A binder to this site on dUTP diphosphatase from Bacillaceae faced a mixed chemical problem. Loops and helices placed hydrophobic side chains among polar and charged groups, and burying the former pays only if the latter find partners to replace the water they lose.

Target sequence: MIITELFDMQKELDIAIAKNLGMEDEFNSVEIVDQRVFALKVELAEWANEVSFFKYWKKSHIINQAATLEEQADYIHFLLSIGNSRKYTFIKEIHPERWEKVPVGRLFIYLIENSYDSSGKWLNAFEQAICIGLKLGYTEEEMIQAYRSKNKENYDRIKRGY

Starting nanobody (VHH): QVQLQESGGGLVQAGGSLRLSCAASGTITSLQTMGWYRQAPGKERELVAGITYDGTTGYADSVKGRFTISRDNAKNTVYLQMNSLKPEDTAVYYCAVKRGVYVRDGVRPDYWGQGTQVTVSS

Structure prediction before any mutation:
């Protein structure tokens, strides 16, 4: 899966966000990137809650595909933002197939336990997140399109003055 | 692409048994789930049973304990053993393949067989 366009789209959005907030100089600081790592883990928890893999006490899992795809897009948004700030843009391609034998619940455990403080850990997280999407029945194209839709919505909010 | 061929349907008396088979041409990946769906006259198509690549099974409540799904990965074939058949089980049974690793998640199958008629007489 080629991710170079996703980095570019997220960078344009983050530049617009930083300008709107008047924080161009501090947007890539250690403190603000650490806050985005925390926000990423909040989105991860929301995504896991929609997938409901850990709710063993329920007799059935009815997955709201639109909601889980949207939560994944929110997670990927922060992951790309972190990757841009930490200059991981030399990573051009990911291989989600590396994780196909790992159960969904274990993949979510890997993502929550990850410190996101190296390019290797960041790369593994991206591959694992896309692999979860494939295991939920999404195509790579559907996941990319969900990201594009969320990116456009966020950009349009900035242009309207929100 | 995947092609699916069902066999084993027919007429059976209530309390009887049938075994359906579904042979798949093409590759079924570990990211895909095979299953059986049925459609009775005037009703919507419903999930009956599913089996994941790694052998995890799921059943509709109406068939649980009477029907057993199984898989032979070497033959790329899925079976539905139907015991204690009732007139309410009368339907066209479809083999299907969907994306994902969950049986009962509402994800629509990508590939369907032609269907095989099962008729249970009282």
């Amino acid at each position: 899966m080629i991710i170079t366009e996703l980095f570019d789209m997220q960078k344009e959005l983050d530049i617009a966000i930083a300008k709107n907030l008047g924080m161009e100089d501090e947007f890539n600081s250690v403190e603000i990137v650490d806050q985005r790592v925390f926000a990423l883990k909040v989105e991860l928890a929301e995504w896991a809650n929609e997938v409901s893999f850990f709710k063993y006490w329920k007799k059935s899992h009815i997955i709201n595909q639109a909601a889980t795809l949207e939560e994944q897009a929110d997670y990927i948004h922060f992951l790309l933002s972190i990757g841009n700030s930490r200059k991981y843009t030399f990573i051009k391609e990911i291989h989600p197939e590396r994780w196909e034998k790992v159960p969904v619940g274990r993949l979510f455990i890997y993502l929550i336990e990850n410190s996101y403080d190296s390019s290797g850990k960041w790369l593994n997280a991206f591959e694992q997140a896309i692999c979860i999407g494939l295991k939920l029945g999404y195509t790579e194209e559907e996941m990319i399109q969900a990201y594009r839709s969320k990116n456009k919505e966020n950009y349009d909010r900035i242009k309207r003055g929100y | 692409q995947v092609q699916l061929q069902e066999s084993g349907g027919g007429l059976v008396q209530a309390g009887g048994s049938l075994r359906l088979s579904c042979a798949a041409s093409g590759t079924i990946t570990s990211l895909q789930t095979m299953g059986w769906y049925r459609q009775a006259p005037g009703k919507e198509r419903e999930l009956v049973a599913g089996i994941t690549y790694d052998g995890t099974t799921g059943y509709a409540d109406s068939v649980k304990g009477r029907f057993t799904i199984s898989r032979d990965n070497a033959k790329n074939t899925v079976y539905l053993q139907m015991n204690s058949l009732k007139p309410e089980d009368t339907a066209v049974y479809y083999c299907a393949v969907k994306r994902g690793v969950y049986v009962r998640d509402g994800v629509r199958p990508d590939y369907w067989g032609q269907g095989t008629q099962v008729t249970v007489s009282s």

All structures and outcomes here came from computational predictions of the interface, and none was measured. Residues are numbered sequentially along each chain, not by an antibody scheme. Each mutant was made from, and compared with, the best design so far, called the baseline.

## Mutant 1: position 104

Changing arginine 104 to leucine, in the binder's CDR3 loop, decreased predicted affinity. Arg104 had only grazed target His61 and Ile62, and the mutant could not be placed reliably, so the contacts did not explain the loss.

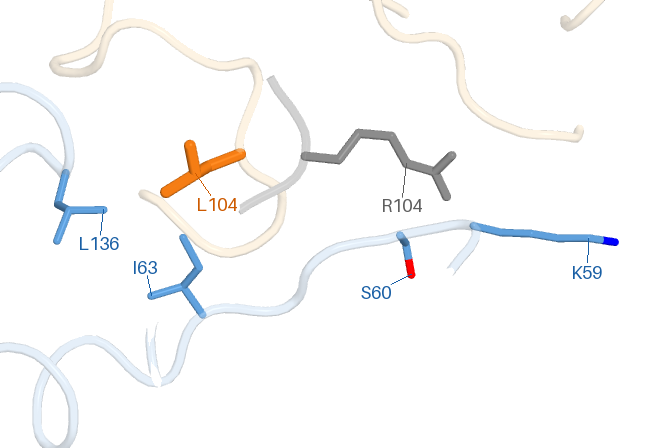
Arginine 104 to leucine, laid onto the earlier pose, with the old side chain gray, the new one orange, and target Lys59, Ser60, Ile63 and Leu136 blue. These views use one predicted model apiece and draw its polar contacts as dashes; the discussion ignores those that don't recur across predictions.

## Mutant 2: positions 99, 100 and 101

Together, the CDR3 mutations arginine 99 to glutamate, glycine 100 to threonine and valine 101 to glutamine made predicted binding far weaker. Arg99 had formed a salt bridge with target Glu142 and a hydrogen bond to the Gly137 backbone. Gly100 had brushed the same stretch, and Val101 had paired backbones with target Lys135. No dependable pose emerged. Charge reversal near Glu142 may have hurt, but it was not tested alone.

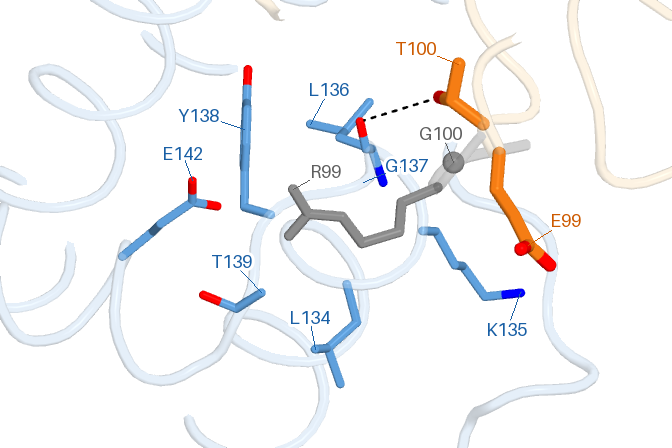
Arginine 99 to glutamate and glycine 100 to threonine, with target Lys135, Gly137, Thr139 and Glu142.

## Mutant 3: position 105

Predicted affinity was essentially unchanged by aspartate 105 to asparagine in CDR3, and the baseline stayed. The residue lost its charge and traded contact with target Ile63 for a hydrogen bond to the Leu136 backbone. Binder Val107 also reached target Gly137, while binder Leu31 left target Leu134.

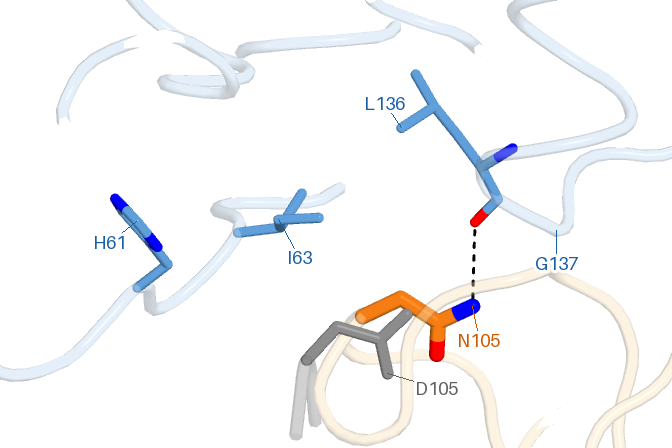
Aspartate 105 to asparagine, with target His61, Ile63, Leu136 and Gly137.

## Mutant 4: position 104

Arginine 104 to valine increased predicted affinity and gave a new baseline. Where arginine had hardly made contact, valine nestled against target Ile63, Gln65, Leu136 and Tyr138, a largely hydrophobic patch that plausibly suited a compact nonpolar group.

The whole nanobody also moved. Its CDR1 residue Leu31 left target Glu100, Leu134 and Lys135, while framework Leu47 met target Ile62. In CDR2, the backbones of Thr57 and Tyr59 gained hydrogen bonds to target His61 and Ser60, respectively.

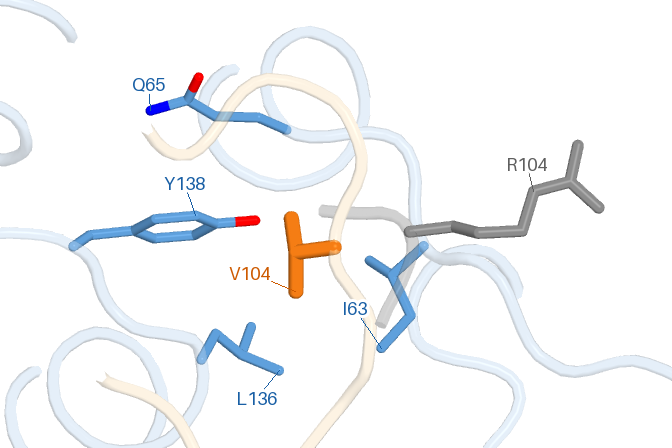
Arginine 104 to valine, with the old binder laid onto the new pose beside target Ile63, Gln65, Leu136 and Tyr138.

## Mutant 5: position 106

With glycine 106 to leucine in CDR3, predicted affinity fell steeply. Glycine had only skimmed target Gln65, whereas leucine lay against target Ile62 and hydrogen-bonded to Gln65 through its backbone. However, the pose shifted, bringing CDR1 back to the target and breaking the contacts of binder Leu47, Thr57 and Tyr59. Those losses probably outweighed the local gain.

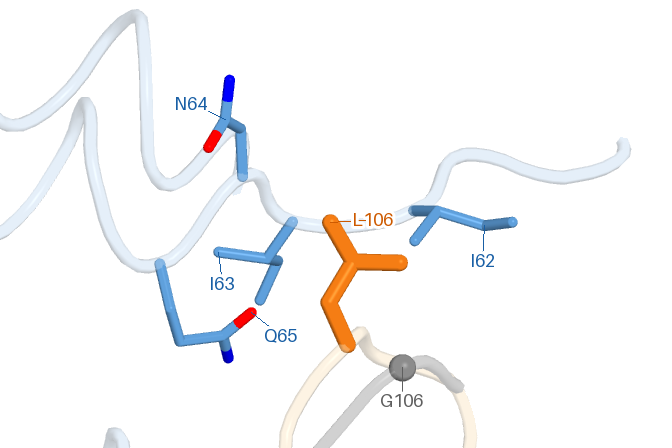
Glycine 106 to leucine, with the old binder laid onto the new pose beside target Ile62 through Gln65.

## Mutant 6: position 106

Glycine 106 to asparagine produced a far poorer predicted binder. Its pose was uncertain, and glycine's faint contact with target Gln65 explained little. Since polar and nonpolar replacements both hurt, the loop may have needed glycine's small size or backbone freedom.

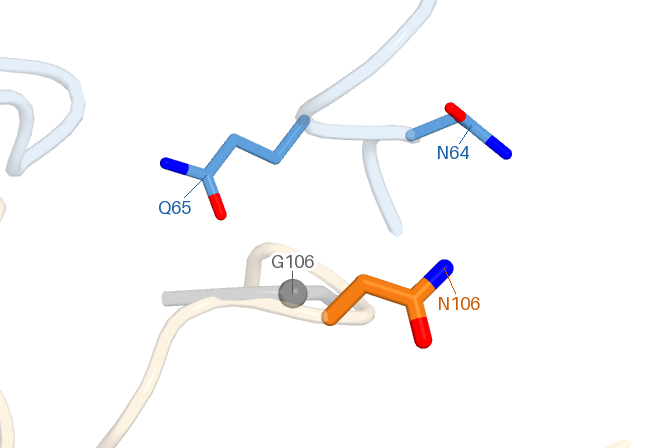
Glycine 106 to asparagine, with target Asn64 and Gln65.

## Mutant 7: positions 57, 103 and 105

A mutant combining threonine 57 to lysine in CDR2 with valine 103 to leucine and aspartate 105 to glutamine in CDR3 was predicted to bind much worse. All three original residues had made backbone-to-backbone hydrogen bonds: Thr57 with target His61, Val103 with target Ile63, and Asp105 with target Ile63 and Gln65. The new side chains may have disturbed this pairing, but there was no reliable pose to show it.

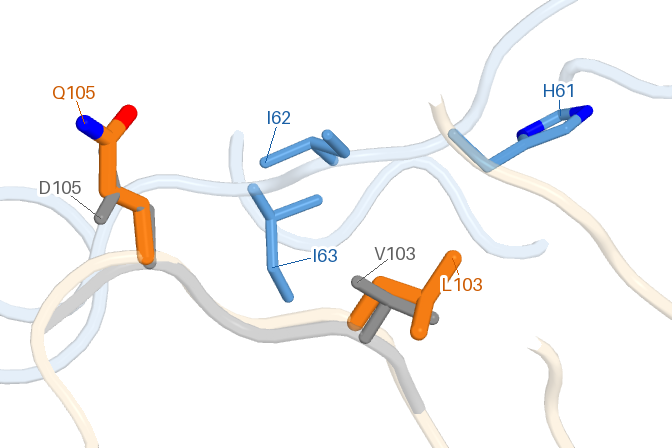
Aspartate 105 to glutamine and valine 103 to leucine, with target His61, Ile62 and Ile63.

## Mutant 8: position 107

Predicted binding was stronger after valine 107 to alanine in CDR3, and this mutant became the baseline. Valine had rested on target Gly137 and Tyr138, while alanine sat against target Gln65. Binder Lys98 gained a hydrogen bond to the target Gly137 backbone, and binder Tyr102 reached target Val51. Trimming the side chain perhaps let its neighbors settle closer.

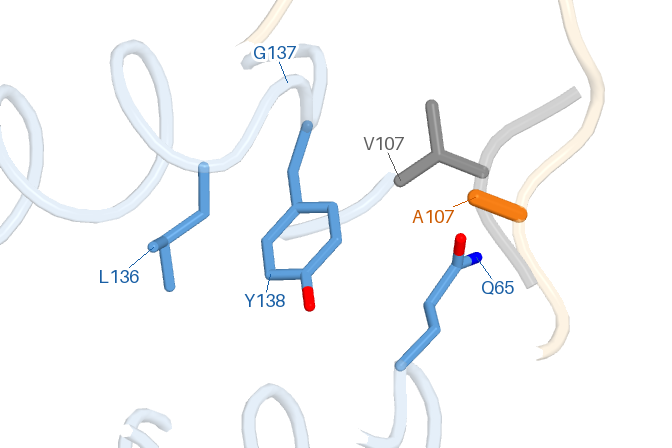
Valine 107 to alanine, with target Gln65, Leu136, Gly137 and Tyr138.

## Mutant 9: positions 104, 105 and 106

Valine 104 to asparagine, aspartate 105 to asparagine and glycine 106 to asparagine greatly decreased predicted affinity. Asn104 kept target Ile63 but lost Gln65 and Tyr138. Asn105 touched target Ile62 but lost its backbone bond with Gln65, and binder Lys98 let go of target Gly137. New hydrogen bonds from Asn106 to the backbone of target Gln65 and Ala66 apparently could not compensate. The glycine mutation had already been very costly alone.

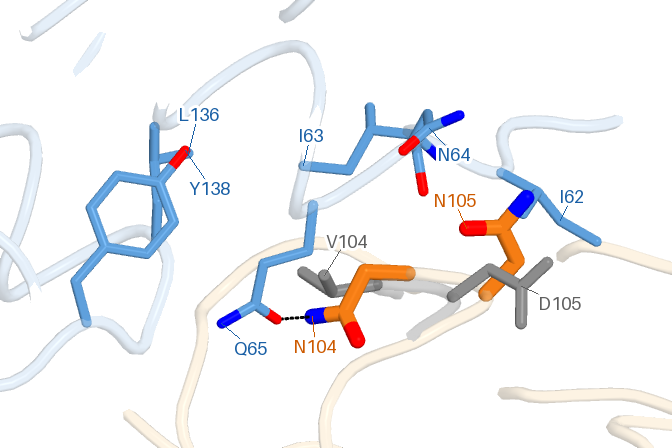
Valine 104 and aspartate 105 each changed to asparagine, with target Ile62, Ile63, Gln65 and Tyr138.

## Mutant 10: positions 103, 106 and 107

Combining valine 103 to isoleucine, glycine 106 to leucine and alanine 107 to asparagine left predicted binding far weaker. Val103 had engaged target Ile62 and Ile63, and the other two had lain by target Gln65. The mutant had no trustworthy pose, though the earlier single mutations made loss of glycine a likely contributor.

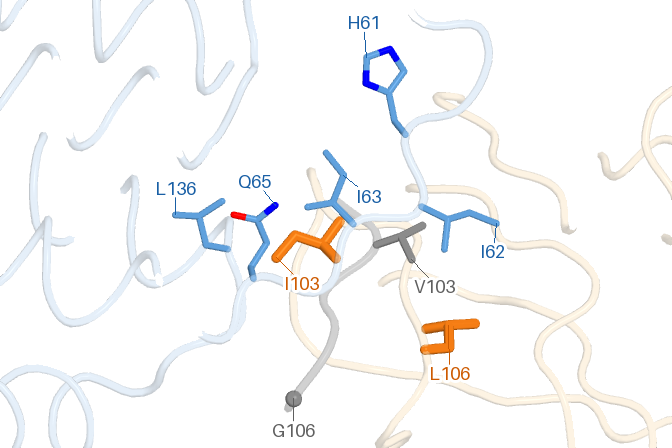
Valine 103 to isoleucine and glycine 106 to leucine, with target Ile62, Ile63 and Gln65.

## Mutant 11: positions 102, 103 and 105

With tyrosine 102 to lysine, valine 103 to isoleucine and aspartate 105 to asparagine, predicted affinity rose, and all three CDR3 mutations entered the baseline. Tyr102 had contacted the target's Val51, His61, Ile63, Val104 and Leu136. Lysine kept Ile63 and Leu136 and added target Phe53, presumably using its hydrocarbon stem. Ile103 still leaned on target Ile62, and positions 103 and 105 kept their backbone bonds, although binder Lys98 lost its bond to target Gly137. No single mutation could be credited.

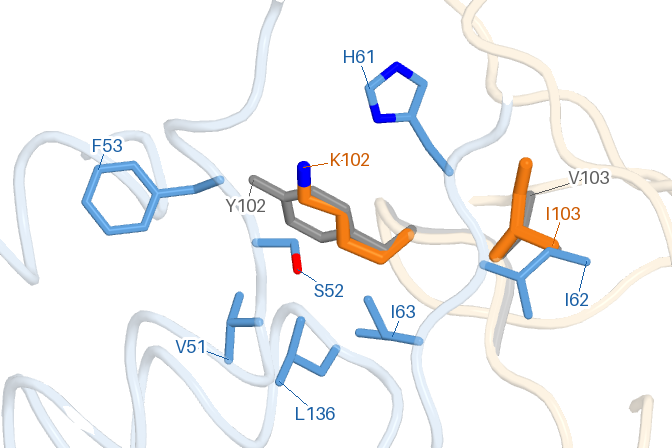
Tyrosine 102 to lysine and valine 103 to isoleucine, with target Val51, Phe53, Ile62, Ile63 and Leu136.

## Mutant 12: position 59

Tyrosine 59 to glutamate in CDR2 left predicted binding about the same and was not kept. Both residues bonded to target Ser60 through their backbone, which probably explained why so different a side chain was tolerated.

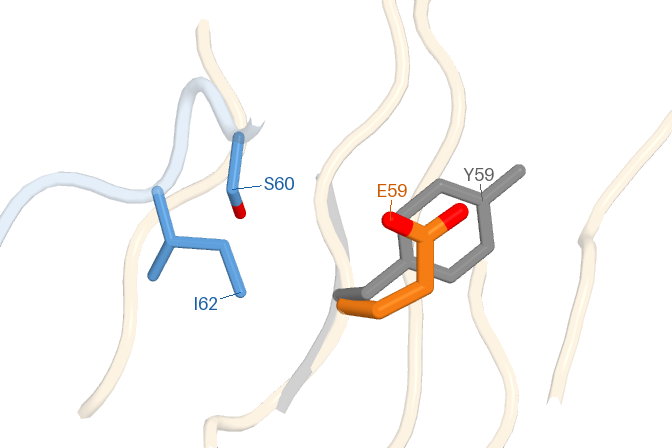
Tyrosine 59 to glutamate, with target Ser60 and Ile62.

## Mutant 13: positions 101, 105 and 107

Valine 101 to glutamate, asparagine 105 to tyrosine and alanine 107 to histidine made a much poorer predicted binder. Backbone bonds survived at each position, Glu101 added a salt bridge with target Lys135, and His107 added contacts with target Gly137 and Tyr138. Binder Lys102 lost target Phe53, but the contacts did not account for so large a drop. The cost of burying polar groups or fitting bulkier ones was a possible cause.

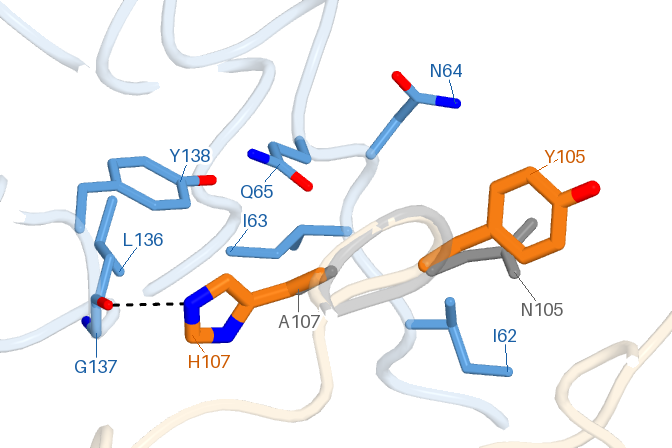
Asparagine 105 to tyrosine and alanine 107 to histidine, with target Ile63, Gln65, Gly137 and Tyr138.

## Mutant 14: positions 103, 106 and 107

After isoleucine 103 to valine, glycine 106 to asparagine and alanine 107 to valine, predicted affinity fell sharply. Ile103 had engaged target Ile62 and Ile63, and the Ala107 backbone had bonded to target Gln65, but the mutant's placement was too uncertain for comparison. Both Asn106 and Val107 had been disfavored in earlier single comparisons.

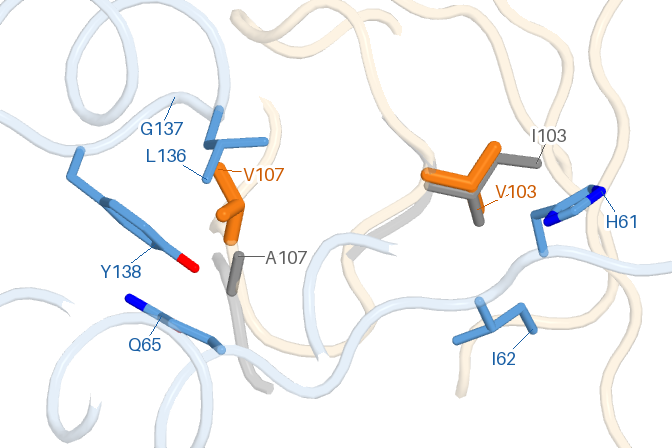
Isoleucine 103 to valine and alanine 107 to valine, with target Ile62, Gln65, Gly137 and Tyr138.

## Mutant 15: position 104

The valine 104 to isoleucine mutant was predicted to bind worse. Isoleucine kept valine's contacts with target Ile63, Gln65 and Tyr138 and added Leu136, so lost contact was no explanation. Together with the earlier leucine result, this suggested limited room for anything larger than valine.

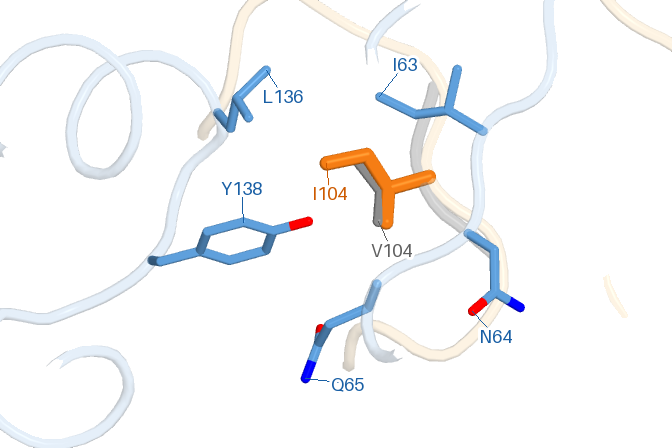
Valine 104 to isoleucine, with target Ile63, Gln65, Leu136 and Tyr138.

## Mutant 16: position 99

Arginine 99 to lysine made predicted binding much weaker. Arginine had rested against target Gly137, while lysine found no consistent partner. Positive charge alone seemed insufficient, and arginine's longer reach or flat guanidinium group may have mattered.

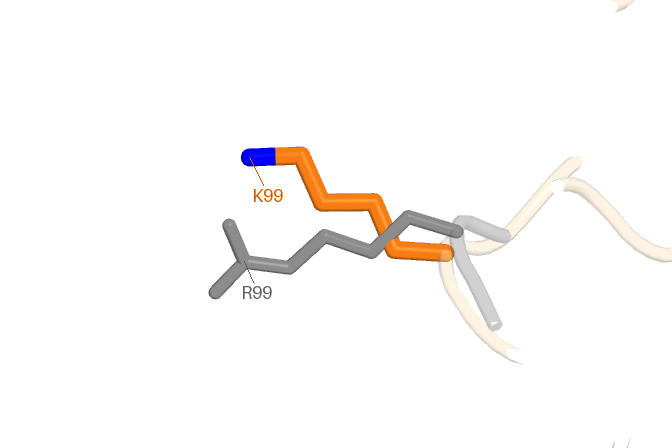
Arginine 99 to lysine, with the old binder laid onto the new pose and no target residue close enough to draw.

## The design and its lessons

Mutant 11 was the best overall and a far better predicted binder than the start, although confidence in its modelled interface was only moderate. It carried tyrosine 102 to lysine, valine 103 to isoleucine, arginine 104 to valine, aspartate 105 to asparagine and valine 107 to alanine.

Final sequence: QVQLQESGGGLVQAGGSLRLSCAASGTITSLQTMGWYRQAPGKERELVAGITYDGTTGYADSVKGRFTISRDNAKNTVYLQMNSLKPEDTAVYYCAVKRGVKIVNGARPDYWGQGTQVTVSS

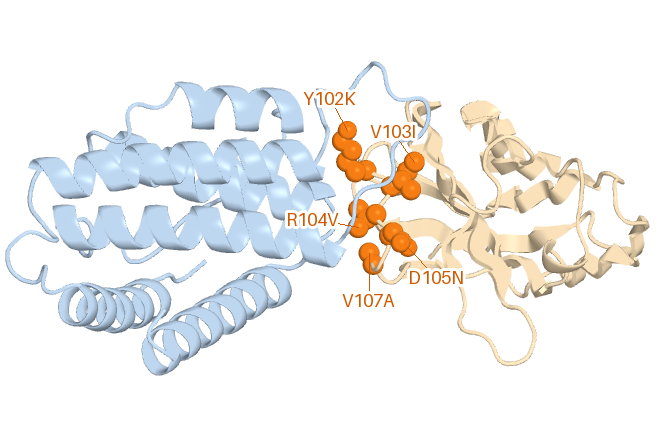
The whole final complex, with the target pale blue, the binder pale orange and side chains that differ from the start as orange spheres.

The predictions favored a binder that laid its backbone along target Ser60 to Gln65, hydrogen-bonding through positions 57, 59, 103, 105 and 107. Tyrosine or glutamate served at 59, and aspartate or asparagine at 105. Side chains completed the fit: binder Leu47 and a branched nonpolar residue at 103 covered target Ile62, Thr56 met target His61, and the long Lys102 lay across target Phe53, Ile63 and Leu136. Binder Val101 and Arg99 held target Lys135 and Gly137, respectively.

The clearest predicted preferences in the binder were arginine at 99, compact hydrophobic valine at 104, glycine at 106 and small alanine at 107. The predictions argued against replacing that arginine or glycine, or adding bulk at 104 or 107, even when the larger residue made more contacts.